Tuning a minibinder against bacterial phosphoenolpyruvate--glycerone phosphotransferase

The surface this binder covered on bacterial phosphoenolpyruvate--glycerone phosphotransferase was a mostly helical hydrophobic patch, bordered by acidic side chains and a loop. All structures and outcomes here were predicted by computer, and none was measured.

Target: MIGFVVVSHSKELAEAAIHLANEMKKYNFPLINGSGTDGDFLGSNPLIIKEAILKAKTDKGVLIFVDIGSSVLNTQVAIDFLKDEGVDVENIKIADAPLVEGLIAGVAVNDEKADIESVLDELKELKTFSKLTY

Starting 86-residue binder: SLSPLEQIRAFLSDVNVNFGDFADDFAKMSEDELEDLLSSIQEIKRLAEKDGNDPAARAQLRRYIKRLVKRYIEWAAAQRAARAAQ

Structure prediction before any mutation:
Amino acid sequence: MIGFVVVSHSKELAEAAIHLANEMKKYNFPLINGSGTDGDFLGSNPLIIKEAILKAKTDKGVLIFVDIGSSVLNTQVAIDFLKDEGVDVENIKIADAPLVEGLIAGVAVNDEKADIESVLDELKELKTFSKLTY
Amino acid sequence: SLSPLEQIRAFLSDVNVNFGDFADDFAKMSEDELEDLLSSIQEIKRLAEKDGNDPAARAQLRRYIKRLVKRYIEWAAAQRAARAAQ
């Protein structure tokens, strides 16, 4: 099973999203909060994200769910740090999906047969789904 | 007091990163973007210094700062391109 990391502008938002996803999680795999800063302000920190990725890492890799554009930037920097430190980053990927919908879909499909690319393909369809029924 | 760009220049000098390598890219960035970059490099330094300030730790901090600056510049350029395409 793939390890999951959540990176949000708010630690509390990520905790709530993880709590919701755990209600739907069928299998045991790492689901780690990589959110927030070391200070009293909102945002994300590449060093905190790096440590969360290492904590979540499995033989299948890590899938990272992000909320806001700067969280993407800091996650990319964290992956660069890992690469510089000799970690194989081929299977460390950022999910291109809305955080909550993506995380819920991800935990539902992350079984023993899942691989990063198949889960990413499942998540791509979330970009075009409308929440409104007309 | 010093502008965000002047503070970034002083910061990069302190960690032995060549400001000149990025000067043209910084000139394209807004004050708000430069202020955000400054905050980010300051926080990375603060967290990295919890692991020590010996020469090896300083070298690793330099590598972290270079990676962060490069990615921030790329991100800022992508945001400008997206706005121009609207």

Each round mutated the baseline, meaning the best design so far, and was compared with it.

Round 1 checked Y64F in silico, and it looked like a downgrade. On binder helix 4, Y64 had rested against target L47 and F81 and hydrogen-bonded to target K50 and E85. Phenylalanine lacks the hydroxyl for those bonds, but the variant could not be placed reliably, so the cause stayed uncertain.

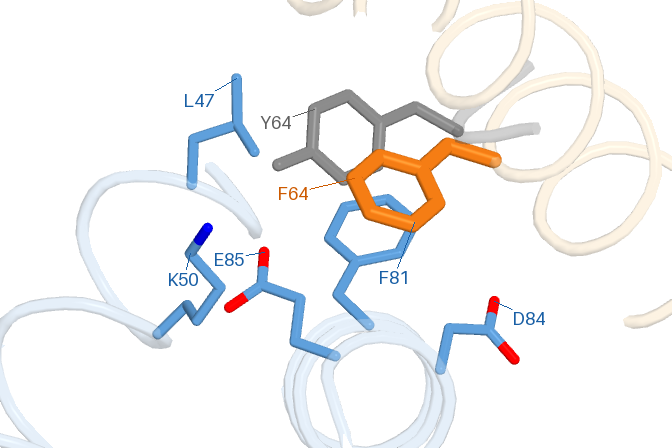
Y64F near target L47, K50, F81 and E85, with the old side chain gray, the new one orange and target residues blue. In every panel, a dashed line is a polar contact in that particular model; the discussion ignores those that don't recur across predictions.

In round 2, R71L made predicted binding much weaker. R71, on binder helix 4, had lain along target Q76 and V77 and formed a salt bridge with D80. No trustworthy complex emerged, though losing the charge pair was a plausible cause.

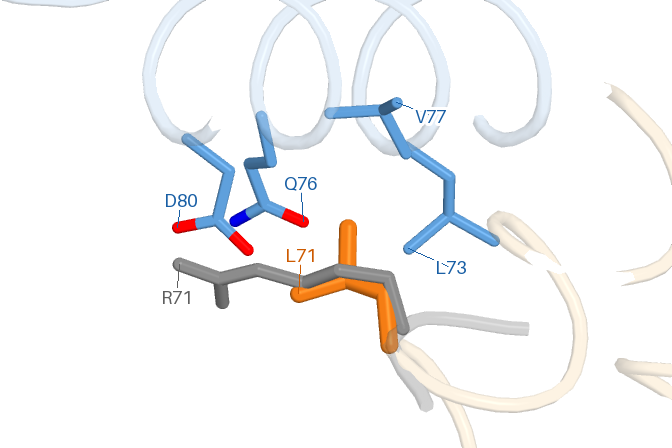
R71L beside target Q76, V77 and D80.

As far as predicted binding went, R71V in round 3 was strongly detrimental. The binder's placement was again uncertain. Valine is short and uncharged, so it presumably could not replace arginine's reach to target D80 either.

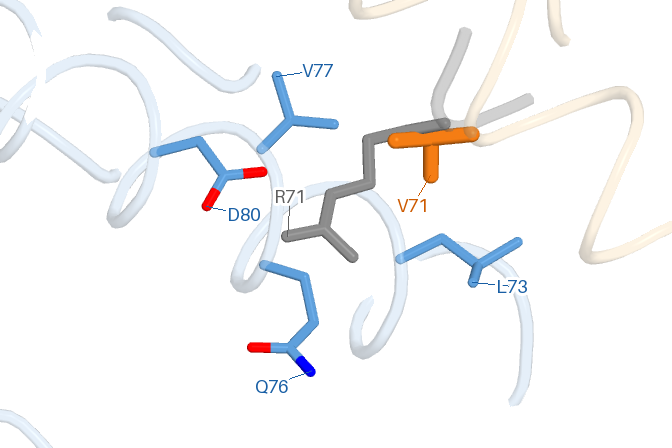
R71V beside target Q76, V77 and D80.

Round 4 tried L47K, which looked like a wash in silico. On binder helix 3, leucine had touched target D38, N45 and L47. Lysine lay against target L47 and I48 and paired with E51, but binder E43 and R46 lost their bonds to target D38, perhaps cancelling the gain. The starting design remained the baseline.

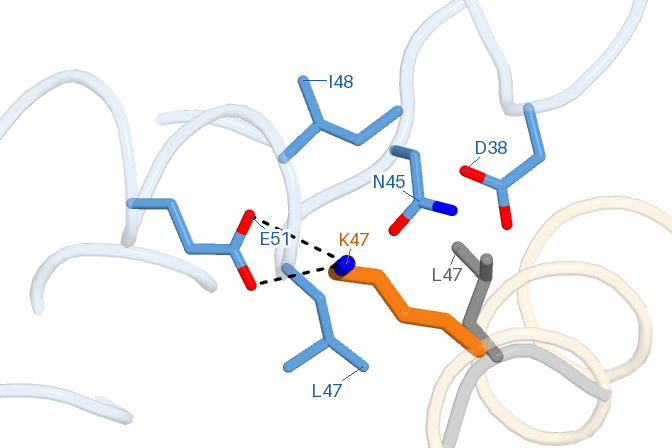
Binder L47K among target D38, L47, I48 and E51.

D51Q, in round 5, made predicted binding stronger and entered the baseline. Neither side chain at this helix 3 position kept a consistent contact with the target, so the contacts did not explain it. Removing a negative charge when facing an acidic surface may have helped.

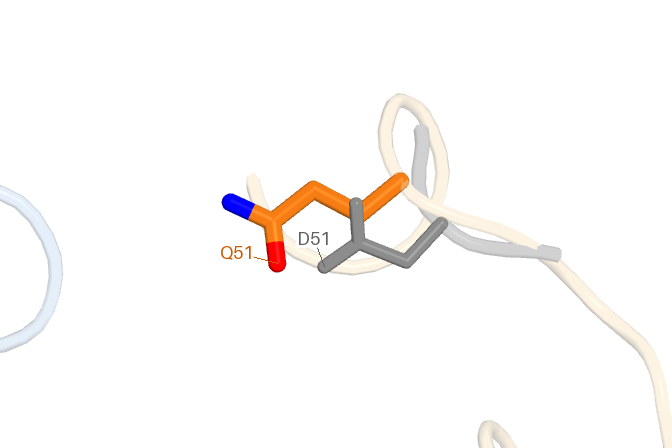
D51Q, with no target residue close enough to draw.

For modelled binding, round 6's E43D was neutral and was not kept. Glutamate on binder helix 3 had touched target T37 and hydrogen-bonded to the D38 backbone. The shorter aspartate only grazed target N45, suggesting that the original contacts contributed little in this setting.

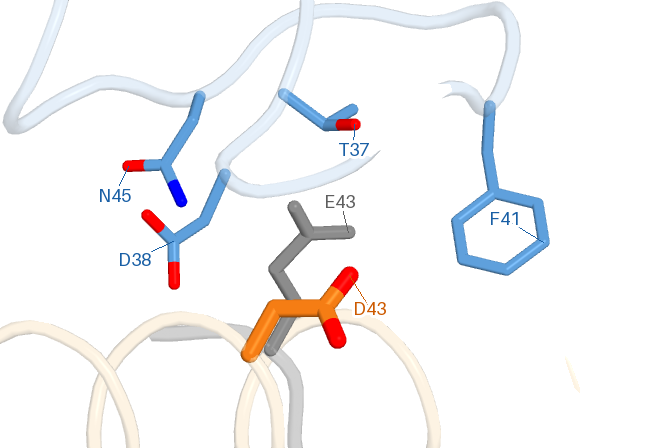
E43D near target T37, D38 and N45.

Round 7 checked E43Y in silico, and it looked like a major downgrade. No dependable arrangement showed what became of the contacts with target T37 and D38. A bulky ring may have fitted poorly beside a loop that tolerated both acidic side chains.

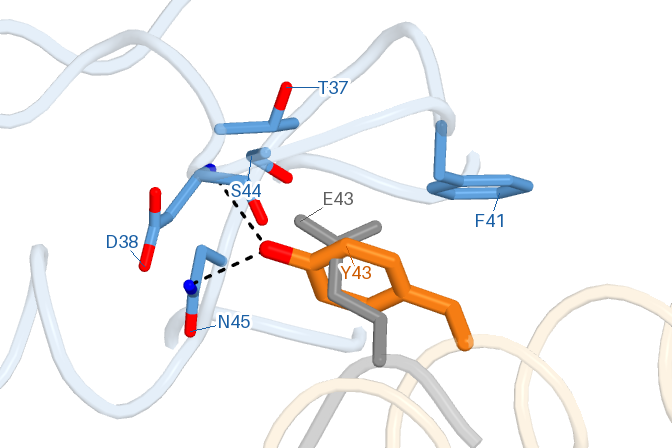
E43Y near target T37, D38, F41 and N45.

In round 8, L47H made predicted binding much stronger and was carried forward. Histidine preserved leucine's packing against target D38, L47 and I48 while adding hydrogen bonds to D38 and E51. Its compact, polar ring apparently suited a hydrophobic spot flanked by acids. Elsewhere, binder E43 gained contact with target N45, and binder Q60 lost a hydrogen bond to target E85.

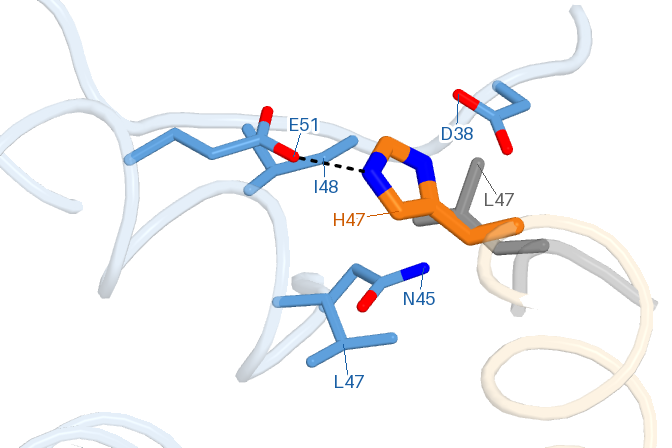
Binder L47H among target D38, L47, I48 and E51.

As for computed binding, R71Y with Y72L in round 9 was detrimental. The binder's new Y71 lay against target L73, V77 and D80 without arginine's salt bridge, while its L72 only brushed target L73, where tyrosine had packed. Binder R67 picked up a bridge to D80, evidently without making up the difference. Neither mutation could be blamed alone.

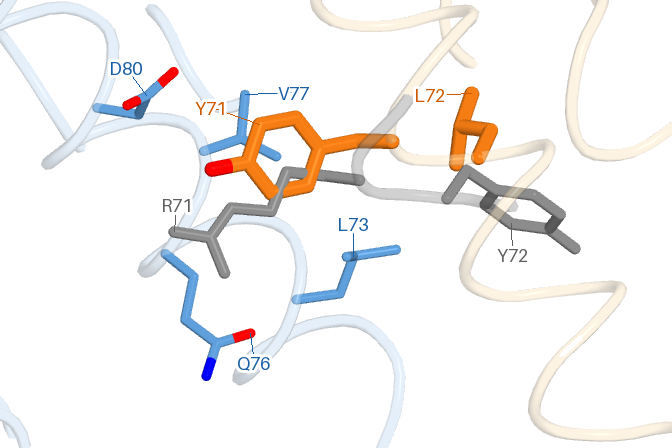
R71Y and Y72L beside target L73, V77 and D80.

Round 10 combined H47R and Q60H, and the prediction was a large downgrade. Arginine kept histidine's packing partners and formed salt bridges with target D38 and E51, but binder K50 lost its own bridge to D38. On helix 4, H60 gave up glutamine's faint contact with target E85. Competition for D38 may have hurt, although the mutations were not separated.

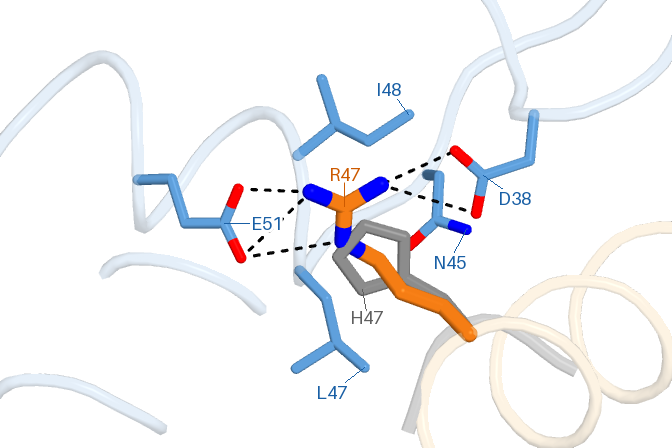
H47R among target D38, L47, I48 and E51.

R67Y, in round 11, made predicted binding weaker. On binder helix 4, arginine had rested against target D80 and F81 and formed a salt bridge with D84. Tyrosine kept that packing and hydrogen-bonded to D84, possibly a poor trade here, even though binder R63 gained a bridge to D84 and binder Q60 bonded to target E85.

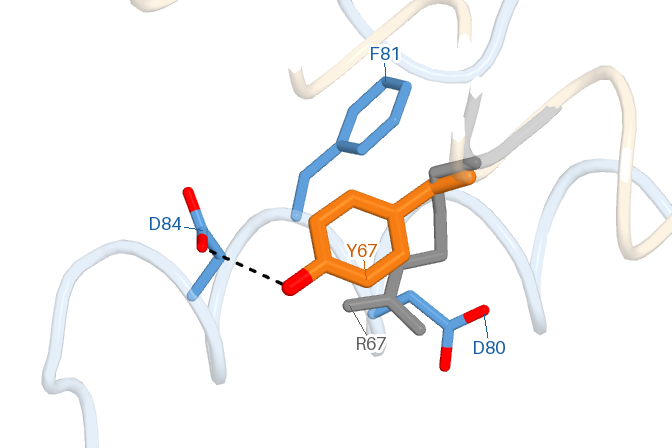
R67Y beside target D80, F81 and D84.

In terms of predicted binding, E43D with L68Y in round 12 was beneficial, and both joined the baseline. Binder D43 retained hydrogen bonds to target N45 and the D38 backbone, adding contact with F41 and a backbone hydrogen bond to N45. On helix 4, Y68 kept leucine's contact with target V77, reached P46 and hydrogen-bonded to N74. E43D alone had been neutral, which hinted at tyrosine's longer reach, but that was on an earlier baseline, so the credit stayed with the pair.

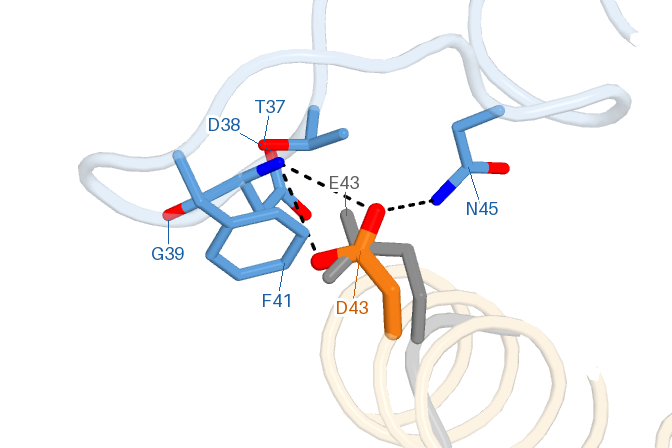
E43D near target T37, D38, F41 and N45.

Round 13 checked R67Y again in silico; it looked like an upgrade and was kept. Tyrosine again gave up the salt bridge to target D84, but now lay against V77, D80 and F81 and hydrogen-bonded to D80. Binder S39, R46 and Y68 also gained packing against target F41, D38 and N74, respectively. Only E43D and L68Y separated this from round 11, so the neighboring Y68 may have helped seat the ring differently.

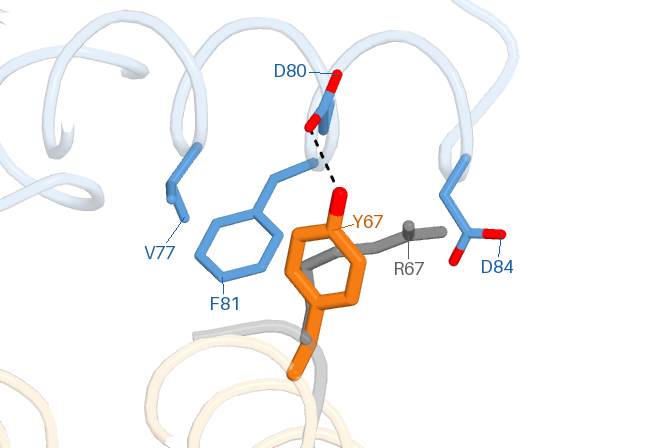
R67Y beside target V77, D80, F81 and D84.

In round 14, Y64M left predicted binding about the same and was not adopted. Methionine still covered target L47 and F81, without tyrosine's hydrogen bonds to target K50 and E85, and binder S39 and R46 lost their new contacts. The hydroxyl thus seemed dispensable here, making its loss a doubtful explanation for round 1.

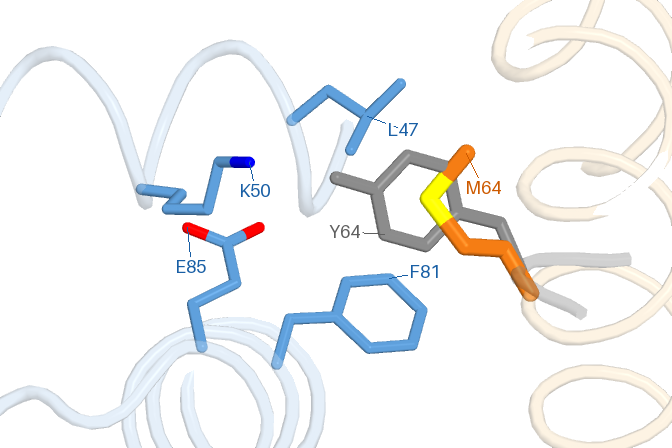
Y64M near target L47, K50, F81 and E85.

As far as modelled binding went, I44N in round 15 was detrimental. Isoleucine on binder helix 3 had nestled against target P46 and L47, whereas asparagine merely skimmed those residues and N45. A polar amide was probably a poor match for this greasy spot.

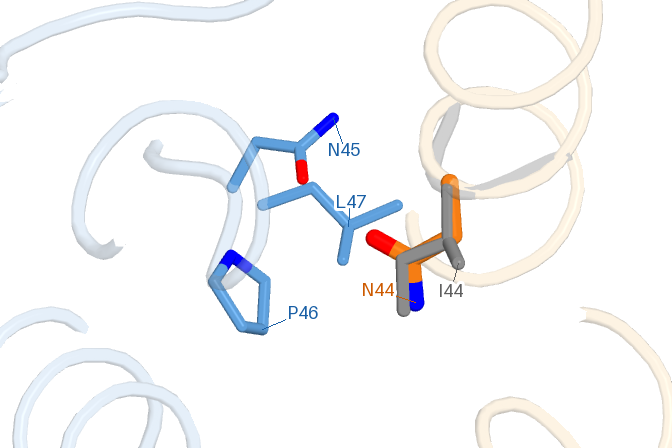
I44N beside target N45, P46 and L47.

Round 16 checked Y68V with W75K in silico, and it looked like a severe downgrade. Valine touched target F81 in place of P46, N74 and V77, and the hydrogen bond to N74 disappeared. Further along helix 4, lysine kept tryptophan's contact with target L73 but lost G69 and S70. Binder S39 and D43 also lost some loop contacts, while new polar bonds formed elsewhere. Shedding aromatic surface probably hurt, though each mutation's share was unknown.

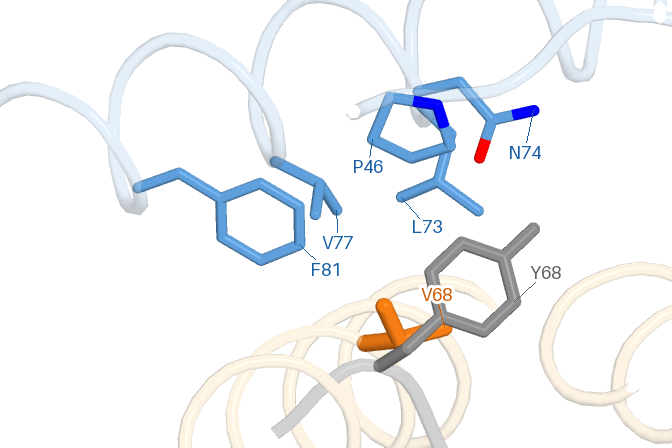
Y68V among target P46, N74, V77 and F81.

The best design came from round 13, carried E43D, L47H, D51Q, R67Y and L68Y, and was predicted to bind far better than the start, with a confidently modelled interface.

Its sequence: SLSPLEQIRAFLSDVNVNFGDFADDFAKMSEDELEDLLSSIQDIKRHAEKQGNDPAARAQLRRYIKYYVKRYIEWAAAQRAARAAQ

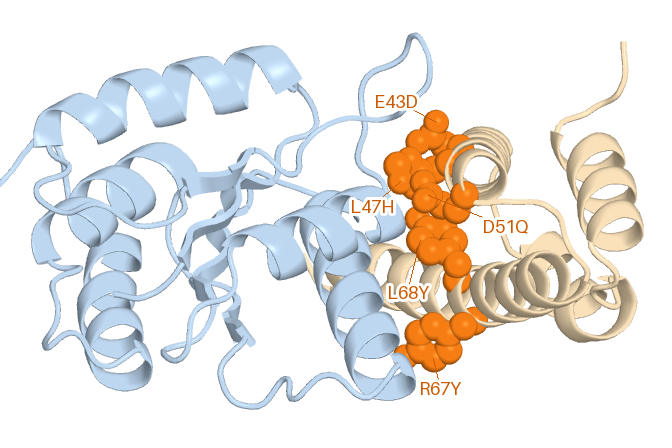
The final complex, with the target pale blue, the binder pale orange and side chains that differ from the start as orange spheres.

On binder helix 3, the predictions favored a hydrophobic residue at 44 against target P46 and L47, and histidine at 47 between target D38 and E51. They also favored an acidic side chain at 43 that could hydrogen-bond to the target loop, and glutamine over aspartate at 51.

On helix 4, they favored arginine at 71 for target D80, and tyrosines at 67 and 68 around target V77, with Y67 helping only once D43 and Y68 were present. Binder position 64 accepted tyrosine or methionine over target L47 and F81. Binder Y72 and W75 covered target L73, though neither was tested alone. The single changes they disfavored were aliphatic residues at 71, tyrosine at 43, asparagine at 44 and phenylalanine at 64, and the disfavored pairs were R71Y with Y72L, H47R with Q60H, and Y68V with W75K.